The target was an HTH arsR-type domain-containing protein from the TACK group.

Target sequence: MDEARRMLKVYRAIDNDHRLNILAVLSNEPGISFNDLAKRIGINRGLLAYHLGVLKRVRLVRCEYERRSKKFTRYWLTEEGMEIVRKFKLNENDEATSIKV

Starting binder sequence: DKKDRKKIKKLKRRLKDLKRSLISELKSDGSASELLKALREFRGNLKKIEKEVKELDKKNKGGSKRGRLFRLRIKILIDLVESLMPFLEEEAND

A model of the two together, with the target as the first chain:
């Protein structure tokens, strides 16, 4: 039952167009900065911070601070995050799996 | 065209209602057998919506990027439902 609760939390976290796009971008550009990610997704920094928070809470995304500023924070997929990208083919460039904003 | 946009809007509303129903079933005091039956029905309804979206995309020469995202959202939910079934099947067999 704990595994089923985990699955539900993860699937609710990825049931969002912006968060799916974030996962795809992180697969293609691991270690991208917060500011570059906001530009790539095409959303404001506040909304990006919210979505990254959601993905971090379910351990699909991780970050490393380079200073005391979010501007220098870099982002990667976790192993679970990479599994999601592979399962749903979020990073493939074919017509069926292309994701853009 | 206007007809297709209205159809997509109705399908999105249908999906929203299905999600709400699924959450309600997951919170209920029902047995594993009852929940498993509900999940099978939910899966069937999701596949029906996916098929209708695929037909609209085909009609519009390969569909839109928003249509592909909508289909992906449906596929994710189908995967969730199918991933939960083995756990409930084990509970129902006790």
């Amino acid at each position: 039952m704990d595994e089923a609760r985990r699955m539900l939390k993860v699937y609710r976290a990825i049931d969002n167009d912006h968060r799916l796009n974030i996962l795809a971008v992180l697969s293609n550009e691991p270690g991208i900065s917060f500011n570059d990610l906001a530009k790539r997704i095409g959303i404001n920094r506040g909304l990006l911070a919210y979505h990254l928070g959601v993905l971090k809470r379910v351990r699909l995304v991780r970050c490393e601070y380079e200073r005391r500023s979010k501007k220098f924070t870099r982002y990667w997929l976790t192993e679970e995050g990479m599994e999601i990208v592979r399962k749903f083919k979020l990073n493939e460039n074919d017509e069926a799996t292309s994701i853009k904003v | 065209d206007k007809k297709d946009r209205k159809k997509i809007k109705k399908l999105k509303r249908r999906l929203k209602d299905l999600k709400r129903s699924l959450i309600s079933e997951l919170k209920s005091d029902g047995s594993a057998s009852e929940l498993l039956k509900a999940l099978r029905e939910f899966r069937g309804n999701l596949k029906k919506i996916e098929k209708e979206v695929k037909e609209l995309d085909k009609k519009n020469k390969g569909g839109s990027k928003r249509g592909r995202l909508f289909r992906l959202r449906i596929k994710i939910l189908i995967d969730l439902v199918e991933s939960l079934m083995p756990f409930l099947e084990e509970e129902a067999n006790d």

All structures, and all verdicts on whether a mutation strengthened, weakened or maintained binding, came from computation rather than measurement.

The first variant changed K to M at position 19, in the binder's first helix, and L to A at position 80, in its third. It was predicted to be neutral. M19 gave up a salt bridge to target D15, while A80 still touched target Y11 but no longer reached M7 or L8. A new salt bridge between binder K12 and target D17 may have offset these losses. The starting design remained the incumbent, the best design so far.

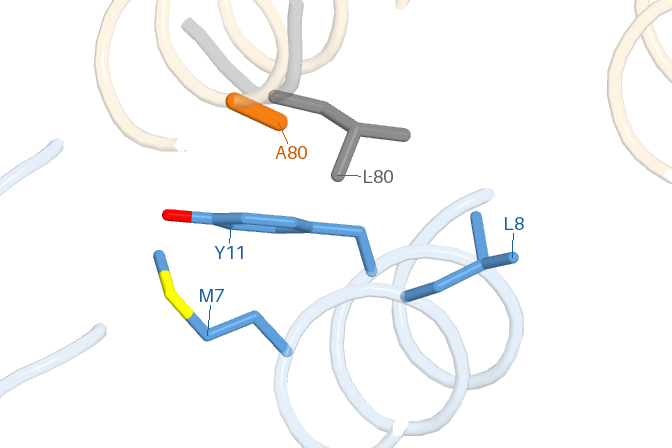
L to A at position 80 beside target M7, L8 and Y11, with the old side chain in gray, the new one in orange and target residues in blue. In every panel, a dashed line is a polar contact in that particular model; only those that persist from model to model count as bonds in the text.

Three mutations in the third helix followed: L to D at position 72, I to L at position 76 and L to D at position 77. The variant was a far poorer predicted binder and could not be placed reliably on the target. Binder L72 had rested against target L20 and L90, and I76 against Y11, I14, L20 and F88. Burying a carboxylate near this hydrophobic patch was probably costly, although no mutation was tested alone.

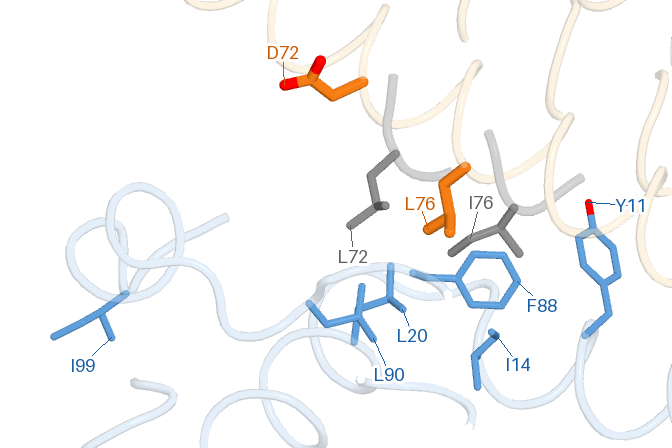
I to L at position 76 and L to D at position 72, with target Y11, I14, L20, F88, L90 and I99.

Changing I to W at position 76 and D to W at position 79 was predicted to be severely damaging, and no dependable complex emerged. Binder D79 had formed a hydrogen bond with target Y11 and a salt bridge with K87. Tryptophan could not supply that charge, and its large ring may have overfilled the space occupied by I76.

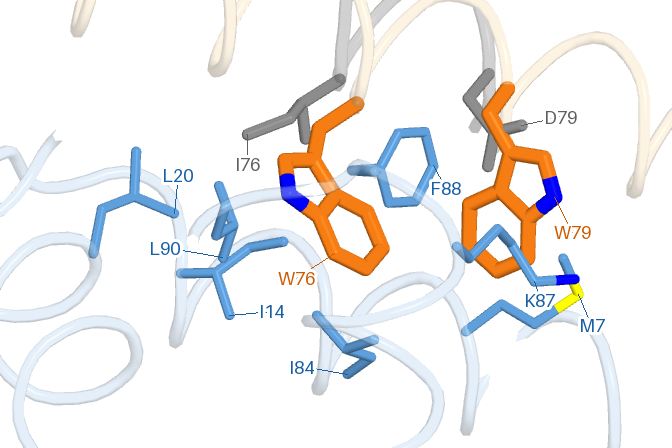
I to W at position 76 and D to W at position 79, with target M7, I14, L20, I84, K87, F88 and L90.

The next variant combined L to A at position 80 with S to D at position 83, and predicted binding was essentially unchanged. A80 again retained only target Y11. D83 exchanged the serine's contact with target M7 for a hydrogen bond to Y11 and a salt bridge to K87, and binder L84 reached target L8. These gains plausibly balanced the lost packing, and the incumbent was kept.

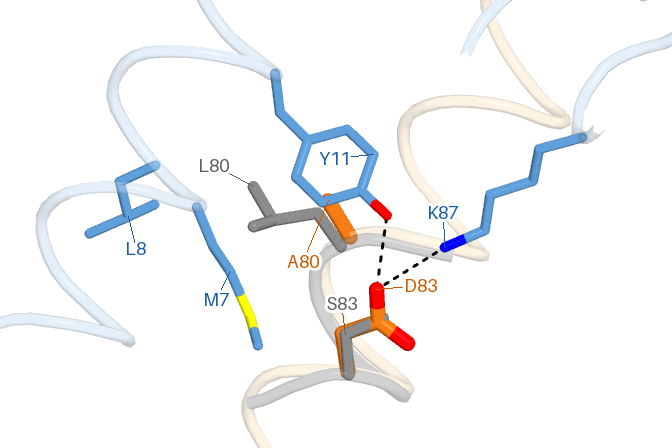
S to D at position 83 and L to A at position 80, with target M7, L8, Y11 and K87.

L to T at position 69, together with L to K at position 80, was inferior by the score and left the binding mode uncertain. Binder L69 had contacted target D17 and I99. Since alanine had been tolerated at position 80, a charge facing target M7, L8 and Y11 was a likelier problem than loss of the leucine itself, though T69 may have contributed.

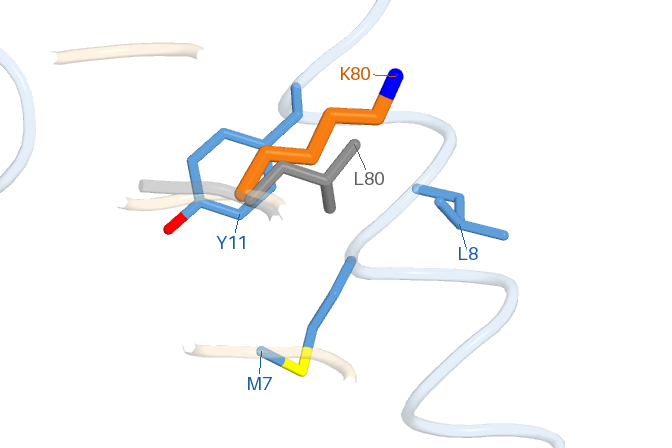
L to K at position 80, with target M7, L8 and Y11.

Mutating K to R at position 65 and R to W at position 73 was predicted to be deleterious, with no trustworthy arrangement of the chains. Binder K65 had made no consistent contact, whereas R73 had formed salt bridges with target D15 and D17 and a hydrogen bond to the D15 backbone. Removing the positive charge from this acidic site was the probable cause.

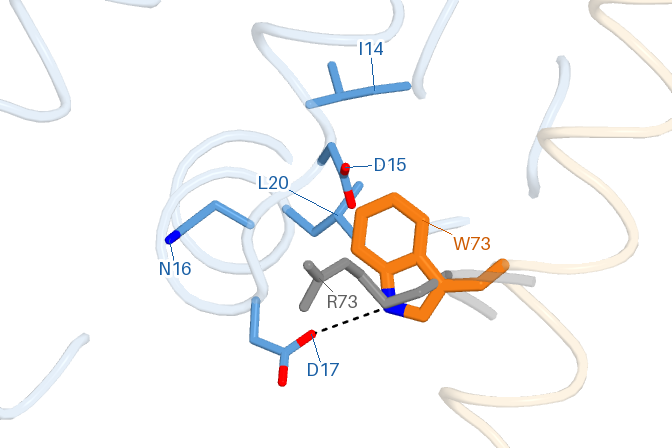
R to W at position 73, with target I14, D15, N16, D17 and L20.

A variant with S to G at position 64 and F to V at position 87 was a better predicted binder and became the incumbent. Position 64, in a binder loop, stayed clear of the target. V87, late in the third helix, kept contact with target E3 but not M7, and binder E91 gained a hydrogen bond to the backbone of target M1. The smaller side chain may have let the helix end settle differently, but the loop mutation could also have mattered.

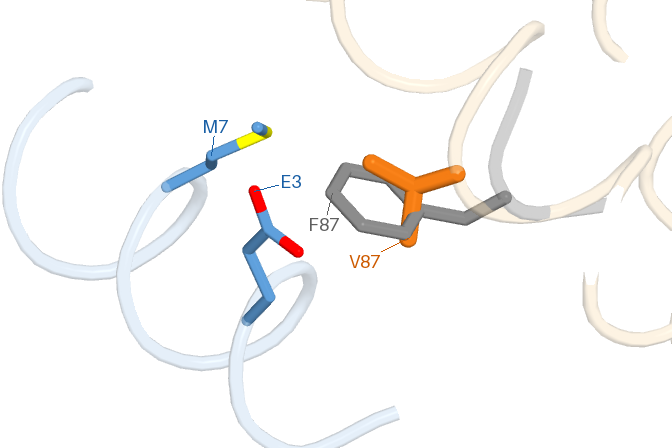
F to V at position 87, with target E3 and M7.

K to D at position 19, K to E at position 65 and L to I at position 72 were jointly predicted to be damaging. D19 replaced the salt bridge to target D15 with a close approach of two negative charges. E65 lost a hydrogen bond that the incumbent's lysine made to the backbone of target K100. I72 preserved the contacts with target L20 and L90, so the charge reversals were the likelier explanation.

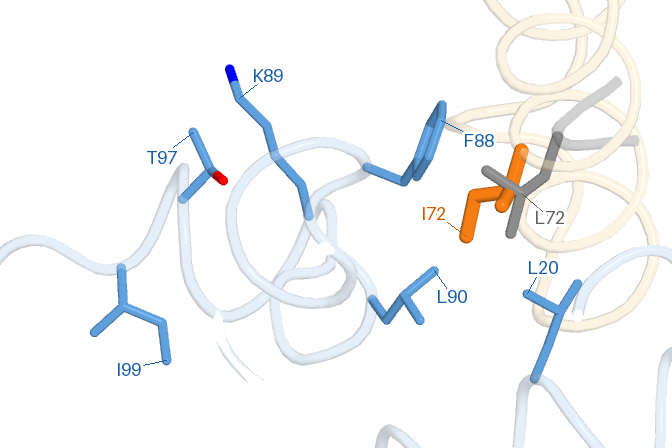
L to I at position 72, with target L20, F88, K89, L90, T97 and I99.

Replacing L with V at position 69 and I with F at position 76 was predicted to be strongly deleterious, and the complex could not be modelled with confidence. Valine shortened the side chain facing target D17 and I99, while phenylalanine put a rigid ring among Y11, I14, L20 and F88. Leucine, tryptophan and phenylalanine at position 76 had now all accompanied large predicted losses. This suggested a site sensitive to shape, although each had come with other mutations.

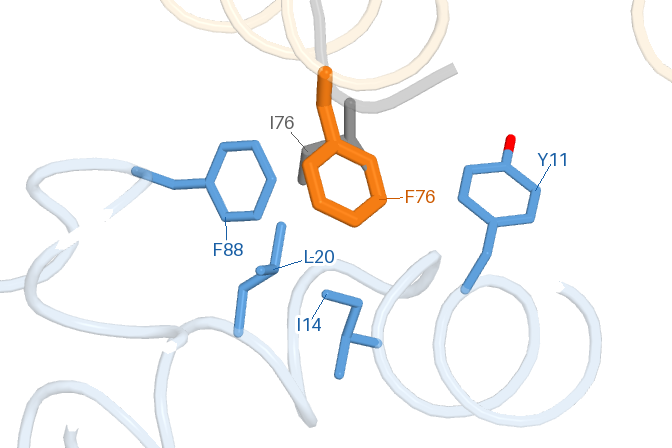
I to F at position 76, with target Y11, I14, L20 and F88.

With K to H at position 19 and E to I at position 91, the design was a poorer predicted binder. H19 only grazed target D15, and I91 lost the hydrogen bond to the backbone of target M1. Losing polar contacts at both sites may have outweighed a new contact between binder I23 and target L8.

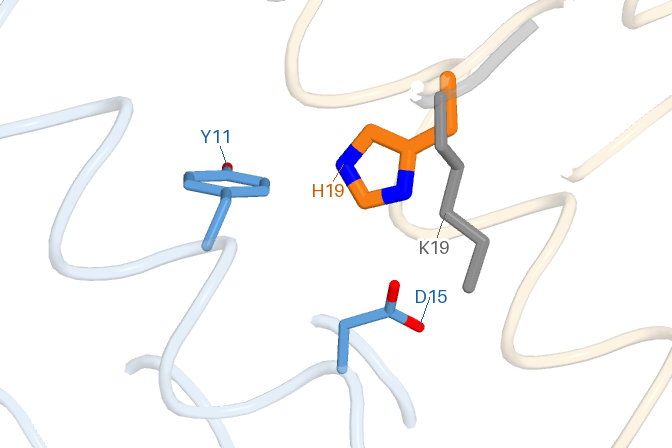
K to H at position 19, with target Y11 and D15.

Two mutations in the first helix, D to A at position 4 and I to F at position 23, were predicted to be beneficial and gave a new incumbent. Position 4 lay away from the interface. Binder I23 had scarcely reached target L8 and R12, whereas F23 lay against both. The ring probably filled spare room between the leucine and the arginine's long side chain, although A4 may also have favored the helix.

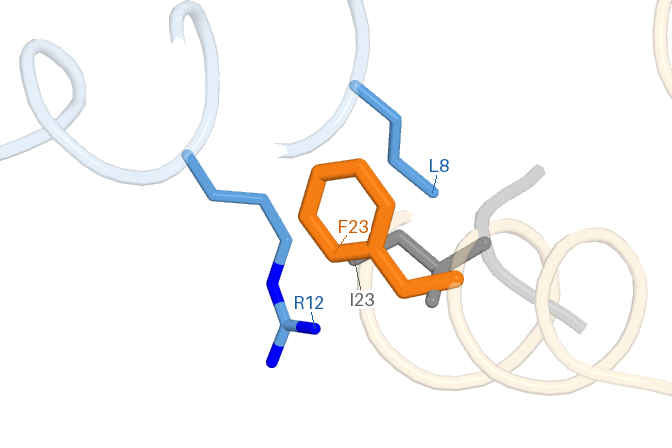
I to F at position 23, with target L8 and R12.

L to I at position 72 with E to A at position 91 was predicted to be tolerated, without displacing the incumbent. I72 kept target L90 but lost L20, and A91 no longer engaged target M1. Binder D79 also lost its hydrogen bond to target Y11, while binder F23 reached Y11 and binder R68 bonded to the backbone of target K89. The exchanges appeared to cancel, suggesting that E91 was dispensable.

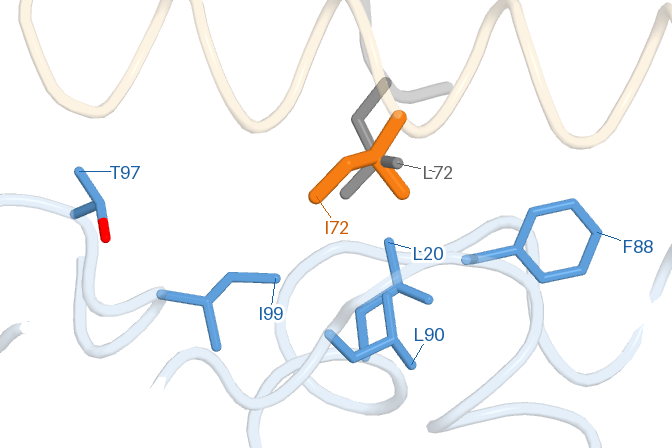
L to I at position 72, with target L20, F88, L90, T97 and I99.

Changing K to E at both position 19 and position 58 produced a variant inferior by the score. Position 58, in the second helix, touched the target in neither form. E19 brought a negative charge close to target D15, and binder R73 lost its hydrogen bond to that residue's backbone. As with aspartate at position 19, repulsion was a reasonable explanation.

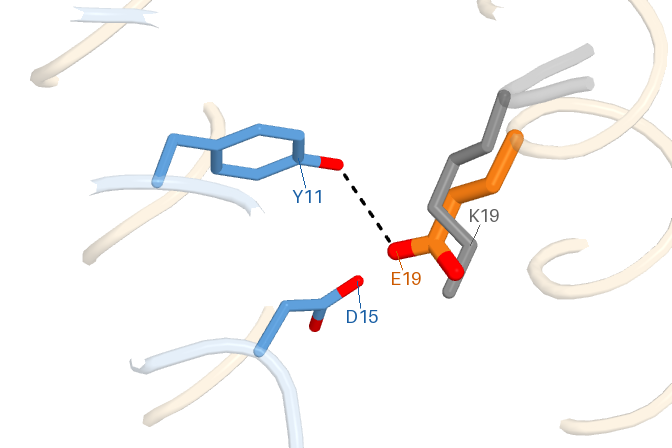
K to E at position 19, with target Y11 and D15.

The next variant carried L to F at position 26, L to V at position 56 and E to R at position 90. It was predicted to be advantageous and became the incumbent. F26, in the first helix, maintained contact with target L8 and added a hydrogen bond from its backbone to target R5. R90 formed a salt bridge with target E3, where the glutamate had made no lasting contact, and V56 stayed outside the interface. Either gain could have compensated for binder D79 losing target Y11 and binder L80 losing target L8.

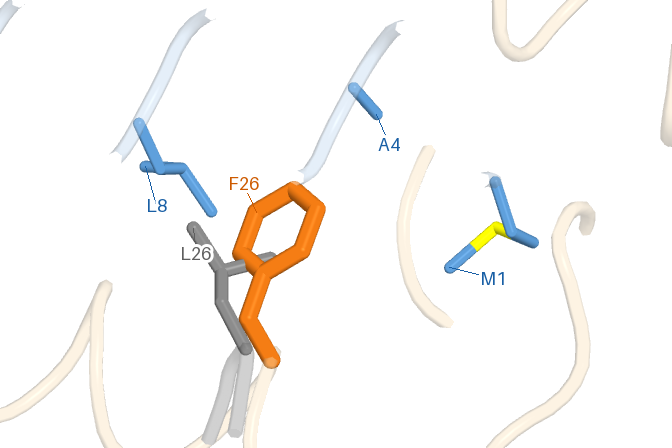
L to F at position 26, with target M1, A4 and L8.

R to M at position 66 and R to Q at position 68, early in the third helix, were predicted to be deleterious. Position 66 had no stable contact before or after, and Q68 touched target A96 as the arginine had. The contacts did not explain the result, though removing positive charge near the acidic target residues D94 and E95 may have played a part.

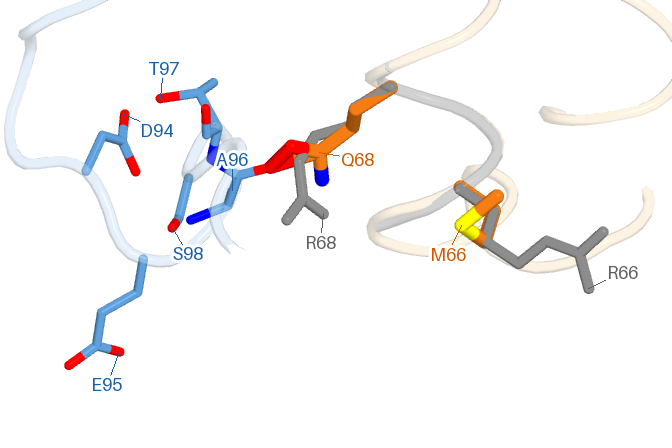
R to Q at position 68 and R to M at position 66, with target D94, E95, A96, T97 and S98.

R to K at position 73 and E to D at position 91 were predicted to be neutral, so the incumbent stood. K73 lost the arginine's interactions with target D15 and N16, but kept the salt bridge to D17 and touched L20. D91 formed a hydrogen bond to the backbone of target M1. Set against the tryptophan variant, this suggested that a positive charge at position 73 mattered more than arginine specifically.

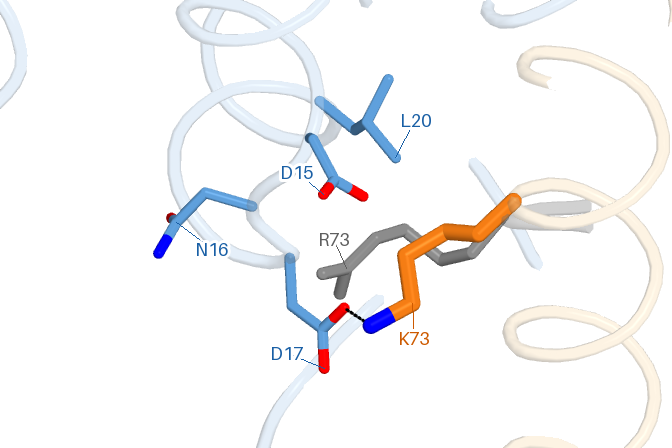
R to K at position 73, with target D15, N16, D17 and L20.

Pairing L to I at position 72 with S to N at position 83 was superior by the score, and the variant became the incumbent. I72 contacted target L90, as the leucine had. Binder S83 had only brushed target M7 and K87, whereas N83 rested on M7 and formed a hydrogen bond with Y11. Binder D79 regained its hydrogen bond to target Y11, although binder F23, I76 and L77 lost contact with that ring. Because I72 had brought no gain in earlier combinations, polar pairing with the tyrosine was the more plausible source of improvement.

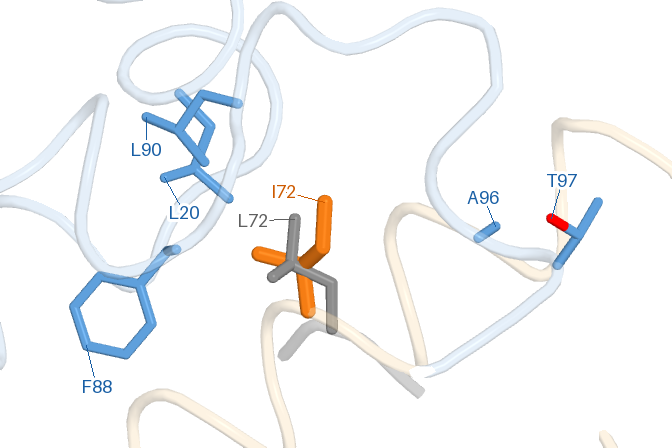
L to I at position 72, with target L20, F88, L90, A96 and T97.

A variant with L to K at position 15 and K to D at position 19 was a poorer predicted binder. Binder position 15 had been out of contact, and its new lysine formed a salt bridge with target D15. However, binder D19 sat close to the same target carboxylate, and the relocated salt bridge apparently did not make up for the repulsion.

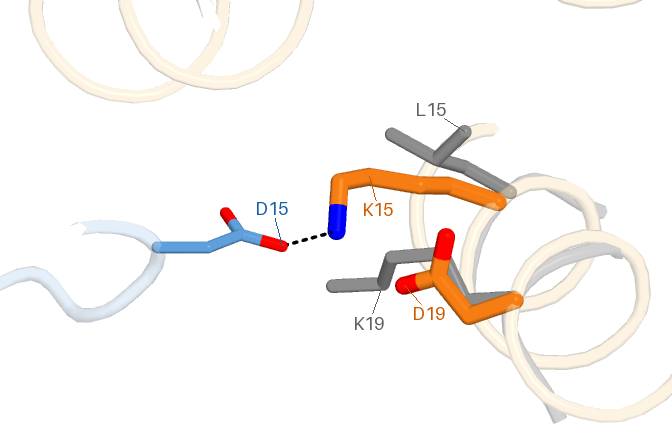
K to D at position 19 and L to K at position 15, with target D15.

The best design overall was the incumbent that had acquired I72 and N83, and it also carried A4, F23, F26, V56, G64, V87 and R90. It was a far better predicted binder than the starting design, and its interface was modelled with confidence.

Final binder sequence: DKKARKKIKKLKRRLKDLKRSLFSEFKSDGSASELLKALREFRGNLKKIEKEVKEVDKKNKGGGKRGRLFRIRIKILIDLVENLMPVLEREAND

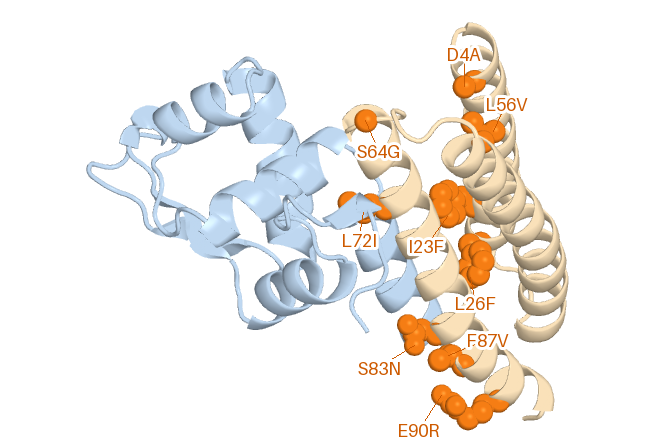
The final complex, with the target in pale blue, the binder in pale orange and side chains that differ from the start as orange spheres.

Overall, the predictions favored a binder whose third helix covered the target's hydrophobic face. This meant isoleucine at position 76 against target I14, L20 and F88, leucine or isoleucine at position 72 against target L90, and nonpolar residues at positions 80, 84 and 87 along target A4, M7, L8 and Y11. Improved variants had valine at position 87 and phenylalanines at positions 23 and 26, where the first helix met target L8.

The favored polar contacts were binder D79 and N83 with target Y11, D79 with target K87, a positive residue at position 73 beside target D15 and D17, and binder K19 with target D15. The last was not indispensable, since methionine was tolerated in one combination. Positions 83 and 91 accepted several side chains.

The predictions argued against acidic residues at position 19, charges at the hydrophobic positions 72 and 80, and replacing I76. They also disfavored tryptophan at positions 73 and 79, shortening L69, and removing the arginines at positions 66 and 68. Every variant combined mutations, so these preferences remained inferences.